A nanobody for a colicin D immunity protein domain, edit by edit

The target is a colicin D immunity protein domain-containing protein from a Bacillota bacterium, with this sequence: MSNREEILNLFRKILSSLLCISMETSDKHLKEKSLKYINEFENEYKSYYNLKKYFISNISEIVDFCNECYEDKDVFDYAEDVEYGLRELVNLSNKKGNN
The binder is a nanobody, numbered straight along its chain, and its starting sequence is: QVQLVESGGGSVQAGGSLRLSCAASGSTDSILFIGWFRQAPGKEREGVAALFFRFGITYYANSVKGRFTVSLDNAKNTVYLQMNSLKPEDTALYYCAAYPRGSGDDSSSAGYAYWGQGTQVTVSA

A model of the two together, with the target as the first chain:
């Protein structure tokens, strides 16, 4: 499996988990932020390099969002999946000198 | 502008099936995903199912997993909700919502999806 294909699979997993958060949460703030990241992810998908750059540049902010979600019993498992996907994205992006 | 027309609601006995349709028109290229929601009397509106157009990613609430299926007819810009093994607890007004691609800073419209008028589903014991 190519590094690009693995990274695209991680993006799909992250997007799926964000969709779950947006549909499950009753917290307006969490809903709005999850929708924001879904929308930004879609805007960057057109270019593989832009999408990868987006997540790397925003990983700290998105992890902070995951930490907010951990206080919501309805979505904390989905937020764990988002954070795990982000950690794996960083690992794959450092492999083979990938930028 | 996106317009949504819902159809397919009705009355059925428990165990029955219905298929809801959400036909989208207008600026449909701006739609990120279609969500199905329902609201029973005296209850808050809840998410039921969703279909993200890119990747074909779906969401289902736990209460409907295995019974409901969301699908897209891209040529008709129509999203379907196939509802099988219906229970009285599924009785509600069902809405579809189209979530638009925002401008990136449009946080005020995060909850302003385009909504249909709703279609009633009534499941009798």
């Amino acid at each position: 499996m190519s590094n690009r294909e693995e990274i695209l699979n991680l993006f799909r997993k992250i997007l799926s988990s964000l969709l779950c958060i947006s549909m499950e949460t009753s917290d307006k703030h969490l809903k709005e932020k999850s929708l924001k990241y879904i929308n930004e992810f879609e805007n960057e998908y057109k270019s593989y390099y832009n999408l990868k750059k987006y997540f790397i540049s925003n990983i700290s902010e998105i992890v902070d969002f995951c930490n907010e979600c951990y206080e919501d019993k309805d979505v904390f498992d989905y937020a764990e999946d988002v954070e795990y996907g982000l950690r794996e994205l960083v690992n794959l992006s450092n492999k083979k000198g990938n930028n | 502008q996106v317009q949504l027309v819902e159809s397919g609601g009705g009355s059925v006995q428990a165990g029955g099936s219905l298929r809801l349709s959400c036909a989208a028109s207008g600026s449909t290229d701006s739609i990120l995903f279609i969500g199905w929601f329902r609201q029973a009397p005296g209850k808050e509106r809840e998410g039921v199912a969703a279909l993200f157009f890119r990747f074909g990613i779906t969401y289902y609430a736990n209460s409907v997993k295995g019974r409901f299926t969301v699908s897209l007819d891209n040529a008709k810009n129509t999203v379907y909700l196939q509802m099988n093994s219906l229970k009285p607890e599924d009785t509600a007004l069902y809405y579809c919502a189209a979530y638009p691609r925002g401008s990136g800073d449009d946080s005020s419209s995060a909850g302003y999806a385009y909504w249909g008028q709703g279609t009633q589903v009534t499941v009798s014991a």
Every structure here, and every statement about how an edit changes binding, is the output of a structure prediction model and not a laboratory measurement, so whether any of these designs really binds is unknown.

Take two neighbouring strands of the binder's second CDR and make two edits together, Phe52→Gly and Tyr59→Phe. Do they make the binder–target association less stable? Yes, the association is predicted to become less stable, so the starting design remains the running best. Before the edits, the binder's Phe52 lies against the target's Leu15, Ile38 and Glu42, while Tyr59 covers Leu19, Cys20, Met23 and Glu24 and also hydrogen-bonds to Glu24. Glycine at 52 has no side chain to offer and keeps no steady contact. Phenylalanine at 59 keeps the packing but loses the hydrogen bond, since it has no hydroxyl. Either loss could plausibly cost binding, and this pair cannot say which matters more.

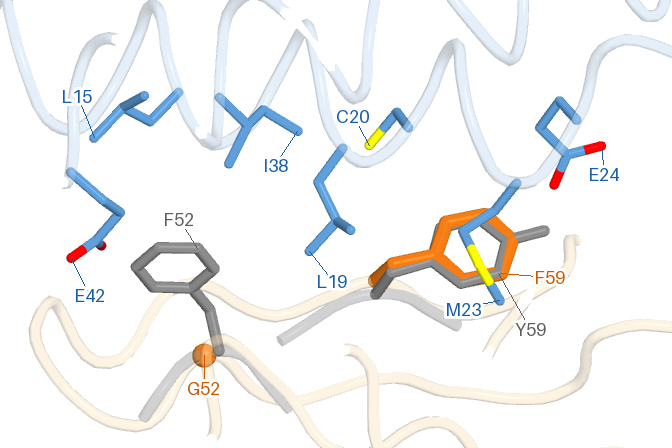
Close-up of Phe52→Gly and Tyr59→Phe, old side chains gray and new ones orange, with target residues in blue including Leu15, Leu19, Met23, Glu24, Ile38 and Glu42. Only one of the repeated predictions is pictured each time, with dashes for its possible hydrogen bonds; a bond that most other predictions lack is treated as absent in the text.

Now, still in CDR2, Phe52→Asp and Arg54→Lys are made together. Is binding better after them, or not? Not: it is predicted to be much worse, and the running best stays the starting design. There, Phe52 offers a broad greasy face to Leu15 and Ile38, and Arg54 packs on the target's Glu42 and Tyr45 and forms a salt bridge with Glu42. With the edits, the model finds no placement it trusts for either residue. A likely reason is that aspartate puts a negative charge where an aromatic ring sat, close to the acidic Glu42. Lysine keeps arginine's positive charge, but its own share of the loss cannot be separated out.

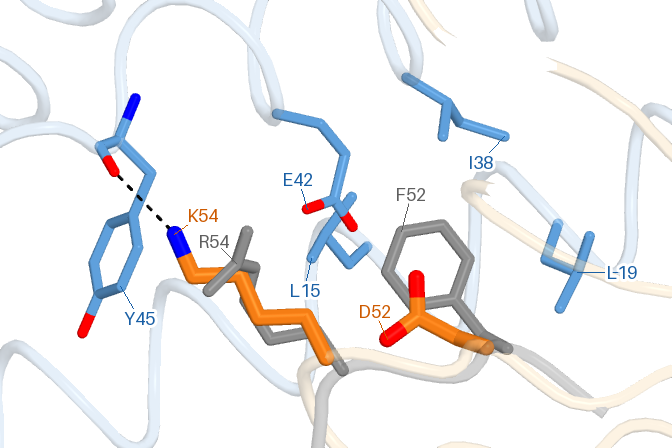
Close-up of Phe52→Asp and Arg54→Lys, with the target's Leu15, Leu19, Ile38, Glu42 and Tyr45.

Move to the first CDR, where Leu32 rests against the target's Ile38, Asn39 and Glu42. If Leu32→Asp were adopted, would it be worth keeping for binding purposes? No, predicted binding declines sharply with it, and the running best is unchanged. The leucine's contacts give way to a pose the model cannot vouch for. This edit stands alone, so the loss belongs to it. The probable reason is charge: an acid here loses the oily contact with Ile38 and faces another acid, Glu42.

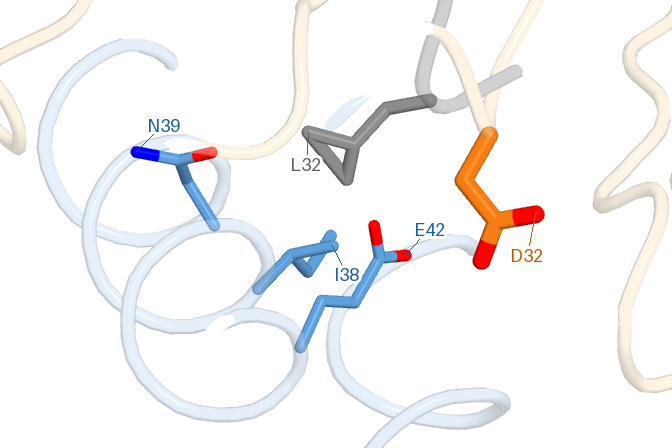
Close-up of Leu32→Asp, with the target's Ile38, Asn39 and Glu42.

What about filling a small site and charging another? Ala50→Tyr in CDR2 is paired with Tyr99→Asp in CDR3. Do these make the association less stable? Yes, much less stable by prediction, and the starting design is still the running best. Ala50 is a small residue tucked against the target's Leu19 and Met23, and Tyr99 lies on Leu35. Neither replacement settles into a reliable position. Tyrosine may simply be too large for the space alanine occupies, and aspartate is a poor partner for a leucine, but the two effects arrive together and cannot be told apart.

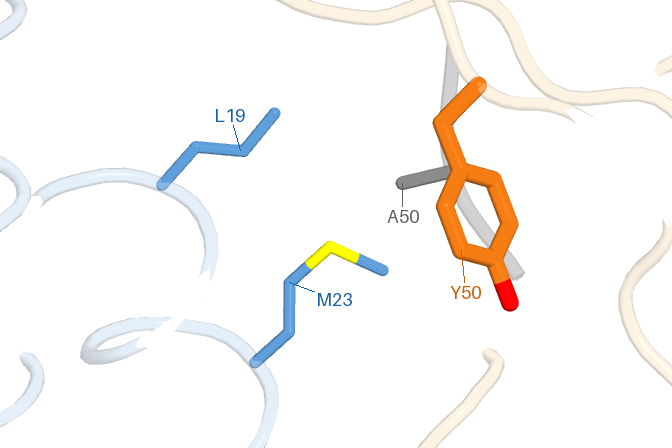
Close-up of Ala50→Tyr, with the target's Leu19 and Met23.

Next, Gly56→Asp in CDR2 goes in with Tyr99→Phe in CDR3. Is binding better now, or not? Better, yes, according to the model, and both edits are carried forward in a new running best. Gly56 has no steady contact with the target beforehand. As aspartate, residue 56 forms a hydrogen bond to the target's Arg12 through its backbone, and the acid's negative charge plausibly suits a site beside an arginine. Phe99 keeps the packing on Leu35 that Tyr99 had, without the hydroxyl. The gain belongs to the pair, as neither edit is tried alone.

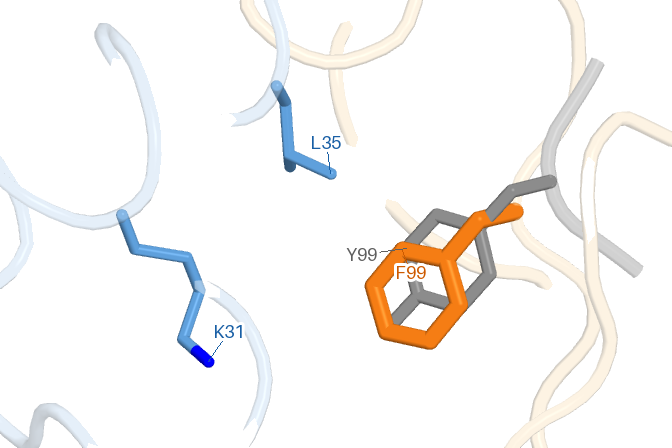
Close-up of Tyr99→Phe, with the target's Lys31 and Leu35.

Return to positions 52 and 59, this time with Phe52→Ile and Tyr59→Arg. If both were adopted, would they be worth keeping? No, binding is predicted to fall a long way, and the running best holds. Ile52 touches only Leu19, where Phe52 reached Leu15, Leu19 and Ile38. Arg59 gains a hydrogen bond to the target's Ser16 and packs on Ser16, Leu19 and Cys20, but it gives up Met23 and the hydrogen bond to Glu24. Nearby, Phe33 loses Leu19, while Phe37 and Ala50 both lose Met23. New contacts do appear, from Asn62 to Glu24 and from Phe99 to Asn39, yet they seem not to repay the lost aromatic surface.

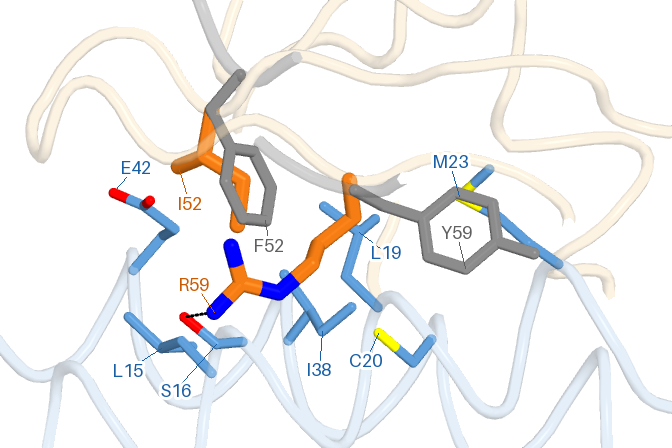
Close-up of Phe52→Ile and Tyr59→Arg, with target residues including Leu15, Ser16, Leu19, Met23, Glu24's neighbour Cys20, Ile38 and Glu42.

Consider two glycines: Gly35→Trp in CDR1 and Gly102→Gln in CDR3. Do these edits make the association less stable? Yes, far less stable in the model's view, so neither is kept. Gly35 only grazes the target's Met23, and Gly102 uses its backbone to hydrogen-bond to Asn39. Afterwards neither residue has a position to rely on. Tryptophan is the largest side chain and replaces the smallest residue, so crowding is a fair guess, though the glutamine may contribute as well.

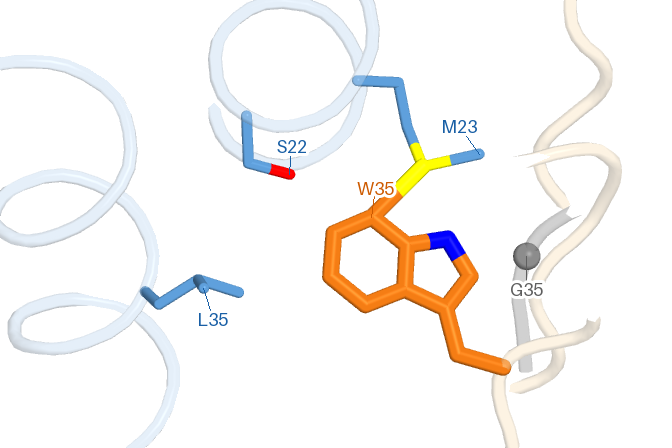
Close-up of Gly35→Trp, with the target's Ser22, Met23 and Leu35.

Suppose a residue with no steady contact is changed: Ser107→Val in CDR3. Is binding better, or not? Not better; it is predicted to be essentially unchanged, and the running best stays as it is. The valine does little more than brush the target's Glu32, an acid with which an oily side chain has little to share. Elsewhere, Arg54 loses its packing on Glu42. Little is gained at 107, and little seems to be at stake there.

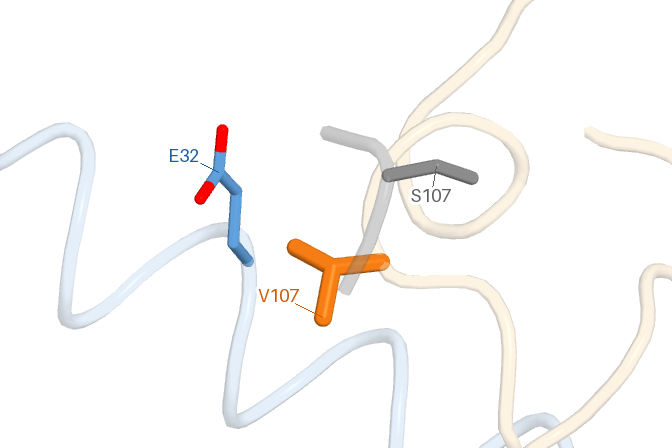
Close-up of Ser107→Val, with the target's Glu32.

Here is another pair, Phe55→Ile in CDR2 and Tyr112→Phe in CDR3. If adopted, would they be worth keeping for binding? Yes, binding is predicted to improve with them, and both join the running best. The contacts do not explain why. Phe55 packs on the target's Leu15, Phe41, Glu42 and Tyr45, and the smaller Ile55 keeps only Leu15 and Tyr45. Residue 112 shows no steady target contact before or after, and Arg54 again loses its packing on Glu42. So the gain is credited to the pair and its source is left open.

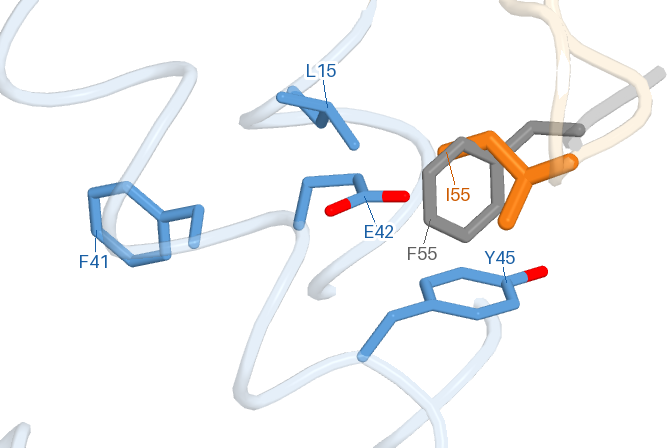
Close-up of Phe55→Ile, with the target's Leu15, Phe41, Glu42 and Tyr45.

Position 59 sits close to an acid, the target's Glu24, so try a positive charge on its own: Tyr59→Lys. Does this make the association less stable? Yes, much less stable by prediction, and the running best keeps its tyrosine. Tyr59 packs on Leu19, Cys20 and Met23 and hydrogen-bonds to Glu24; the lysine has no trustworthy pose at all. With a single edit, the blame is clear. Opposite charge near Glu24 apparently does not make up for losing an aromatic ring over largely nonpolar neighbours.

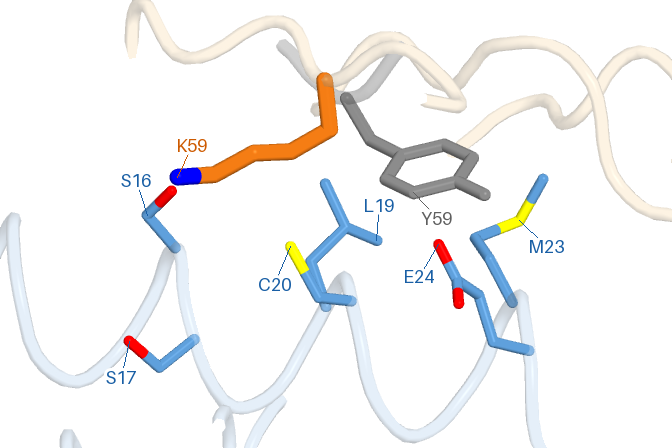
Close-up of Tyr59→Lys, the variant laid onto the earlier design's pose, with the target's Ser16, Ser17, Leu19, Cys20, Met23 and Glu24.

Now Asp56→His in CDR2 is combined with Arg101→Trp in CDR3. Is binding better after this, or not? Not; the prediction is much worse, and both original residues stay. Asp56 holds the target's Arg12 through a backbone hydrogen bond, and Arg101 forms a salt bridge with Glu42. In the edited design both residues lose any dependable placement. Tryptophan carries no charge to pair with Glu42, which is a likely part of the trouble, but histidine's part remains unknown.

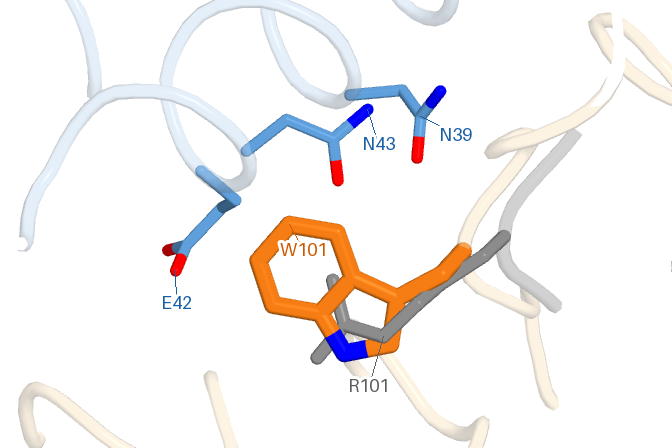
Close-up of Arg101→Trp, with the target's Asn39, Glu42 and Asn43.

Try an oily but non-aromatic residue at 59, Tyr59→Leu, along with Ala110→Gln in CDR3. If adopted, would they be worth keeping? No, binding is predicted to drop heavily, and the running best stands. Leu59 packs on the target's Ser16 and Leu19 only, losing Cys20, Met23 and the link to Glu24. Ala110 had been lying on Lys28 and Glu32, and Gln110 holds no steady contact. Ile55 lets go of Leu15, and Ile57 of Arg12 and Ser16, while Arg54 regains its packing on Glu42. Leucine has neither tyrosine's ring nor its hydroxyl, which may account for some of the loss, but the glutamine shares the result.

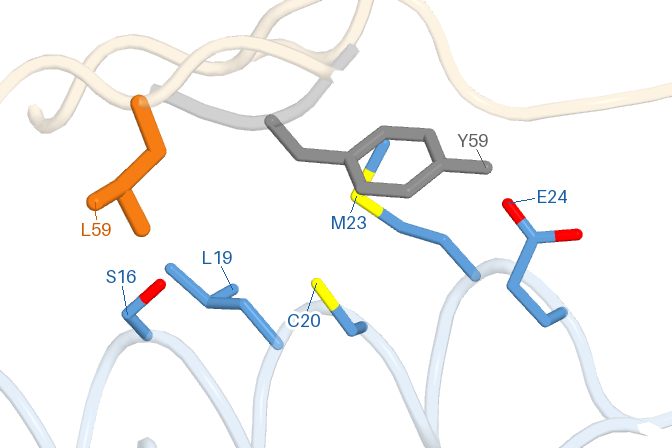
Close-up of Tyr59→Leu, with the target's Ser16, Leu19, Cys20, Met23 and Glu24.

Back in CDR1, make the mildest of swaps, Leu32→Ile. Does it make the association less stable? No, the association is predicted to become more stable, and isoleucine enters the running best. On its own, Ile32 does slightly less than Leu32: it keeps the target's Asn39 and Glu42 but drops Ile38. Meanwhile the binder's Ser103, in CDR3, gains a hydrogen bond to Asn39. The two side chains are equally oily and equal in size, differing only in shape, so that small change may be what lets the new bond form.

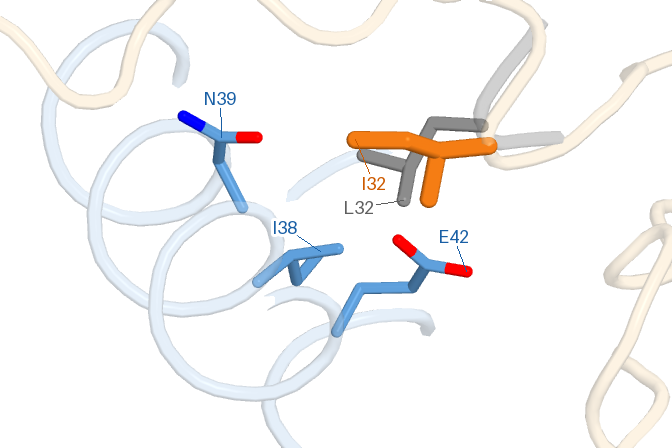
Close-up of Leu32→Ile, with the target's Ile38, Asn39 and Glu42.

Position 55 now carries isoleucine, packed on the target's Leu15, Phe41 and Tyr45. What of Ile55→Glu: is binding better, or not? It's worse, by prediction, and the isoleucine stays. Glu55 still packs on Leu15 and Tyr45 but loses Phe41, and its negative charge comes close to the target's Glu42. Repulsion between the two acids is the natural inference, and with only one edit made, the loss is its own.

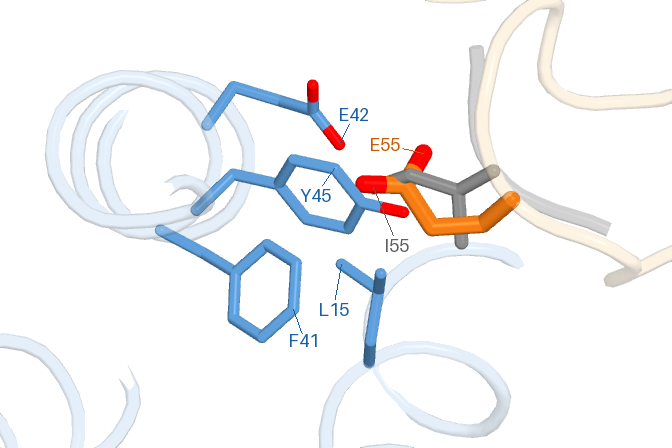
Close-up of Ile55→Glu, with the target's Leu15, Phe41, Glu42 and Tyr45.

Does a medium-sized side chain do at 50 what tyrosine did not? Ala50→Ile in CDR2 is tried with Phe112→His in CDR3. If adopted, would they be worth keeping? No, predicted binding falls steeply, and the running best is untouched. Ala50 sits on the target's Leu19 and Met23, and in this running best Phe112 packs on Lys28 and Glu32. Both replacements end up without a believable pose. Isoleucine is bulkier than alanine, so lack of room is again a reasonable suspicion, but histidine could equally be at fault.

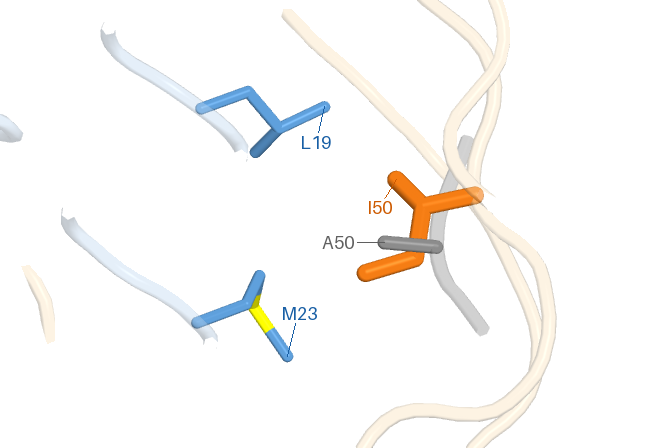
Close-up of Ala50→Ile, with the target's Leu19 and Met23.

Finally for CDR2, look at Ile57, which packs on the target's Arg12, Leu15 and Ser16. Does Ile57→Arg make the association less stable? Yes, far less stable by prediction, and it is not kept. The arginine has no pose that can be trusted. It is the only edit, so the loss is its own, and the likeliest reason is that it sets a positive charge beside the target's own Arg12.

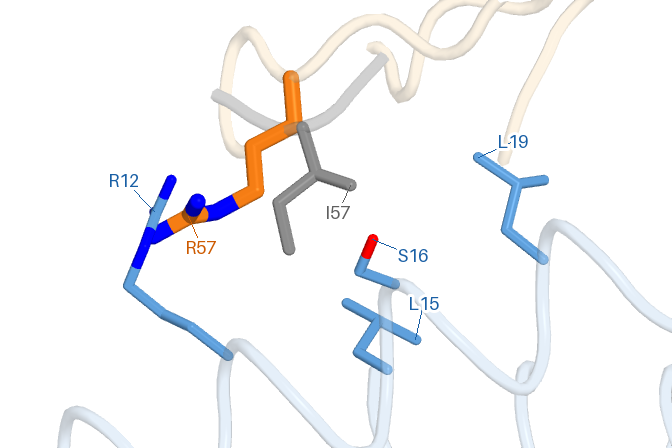
Close-up of Ile57→Arg, the variant laid onto the earlier design's pose, with the target's Arg12, Leu15, Ser16 and Leu19.

The overall best is therefore the running best that carries Leu32→Ile, Phe55→Ile, Gly56→Asp, Tyr99→Phe and Tyr112→Phe. It is predicted to bind far better than the starting design, and the model is confident of its interface. Its sequence is: QVQLVESGGGSVQAGGSLRLSCAASGSTDSIIFIGWFRQAPGKEREGVAALFFRIDITYYANSVKGRFTVSLDNAKNTVYLQMNSLKPEDTALYYCAAFPRGSGDDSSSAGFAYWGQGTQVTVSA

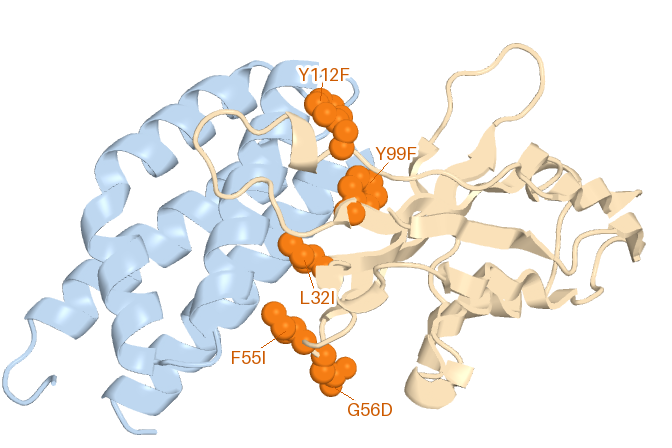
The whole final complex, target pale blue and binder pale orange, with the side chains that differ from the start shown as orange spheres.

What, then, does this target want from a binder? The predictions favor an oily, partly aromatic surface over the target's helices, edged with well-placed charges. Tyr59 is the firmest point: lysine alone fails there, and phenylalanine, arginine and leucine all sit in losing pairs. An aromatic ring that can also hydrogen-bond to Glu24 looks best. Ile57 should stay oily and keep positive charge away from Arg12. Position 32 wants an aliphatic side chain, with isoleucine preferred to leucine and aspartate strongly disfavored. Position 55 accepts isoleucine and suffers with glutamate.

Other lessons are more tentative, because the edits came in pairs. Phe52 seems worth keeping, since glycine, aspartate and isoleucine all appear in losing designs. Ala50 and Gly35 probably need to stay small. Arg54 and Arg101 both form salt bridges with Glu42 in the final model, which argues for leaving them alone. Asp56 and Phe99 arrived together in a gain, as did Ile55 and Phe112, so each pair is best kept whole. Above all, the predictions advise against placing an acid near Glu42, and against trading the oily contacts with Leu15, Leu19 and Met23 for charge.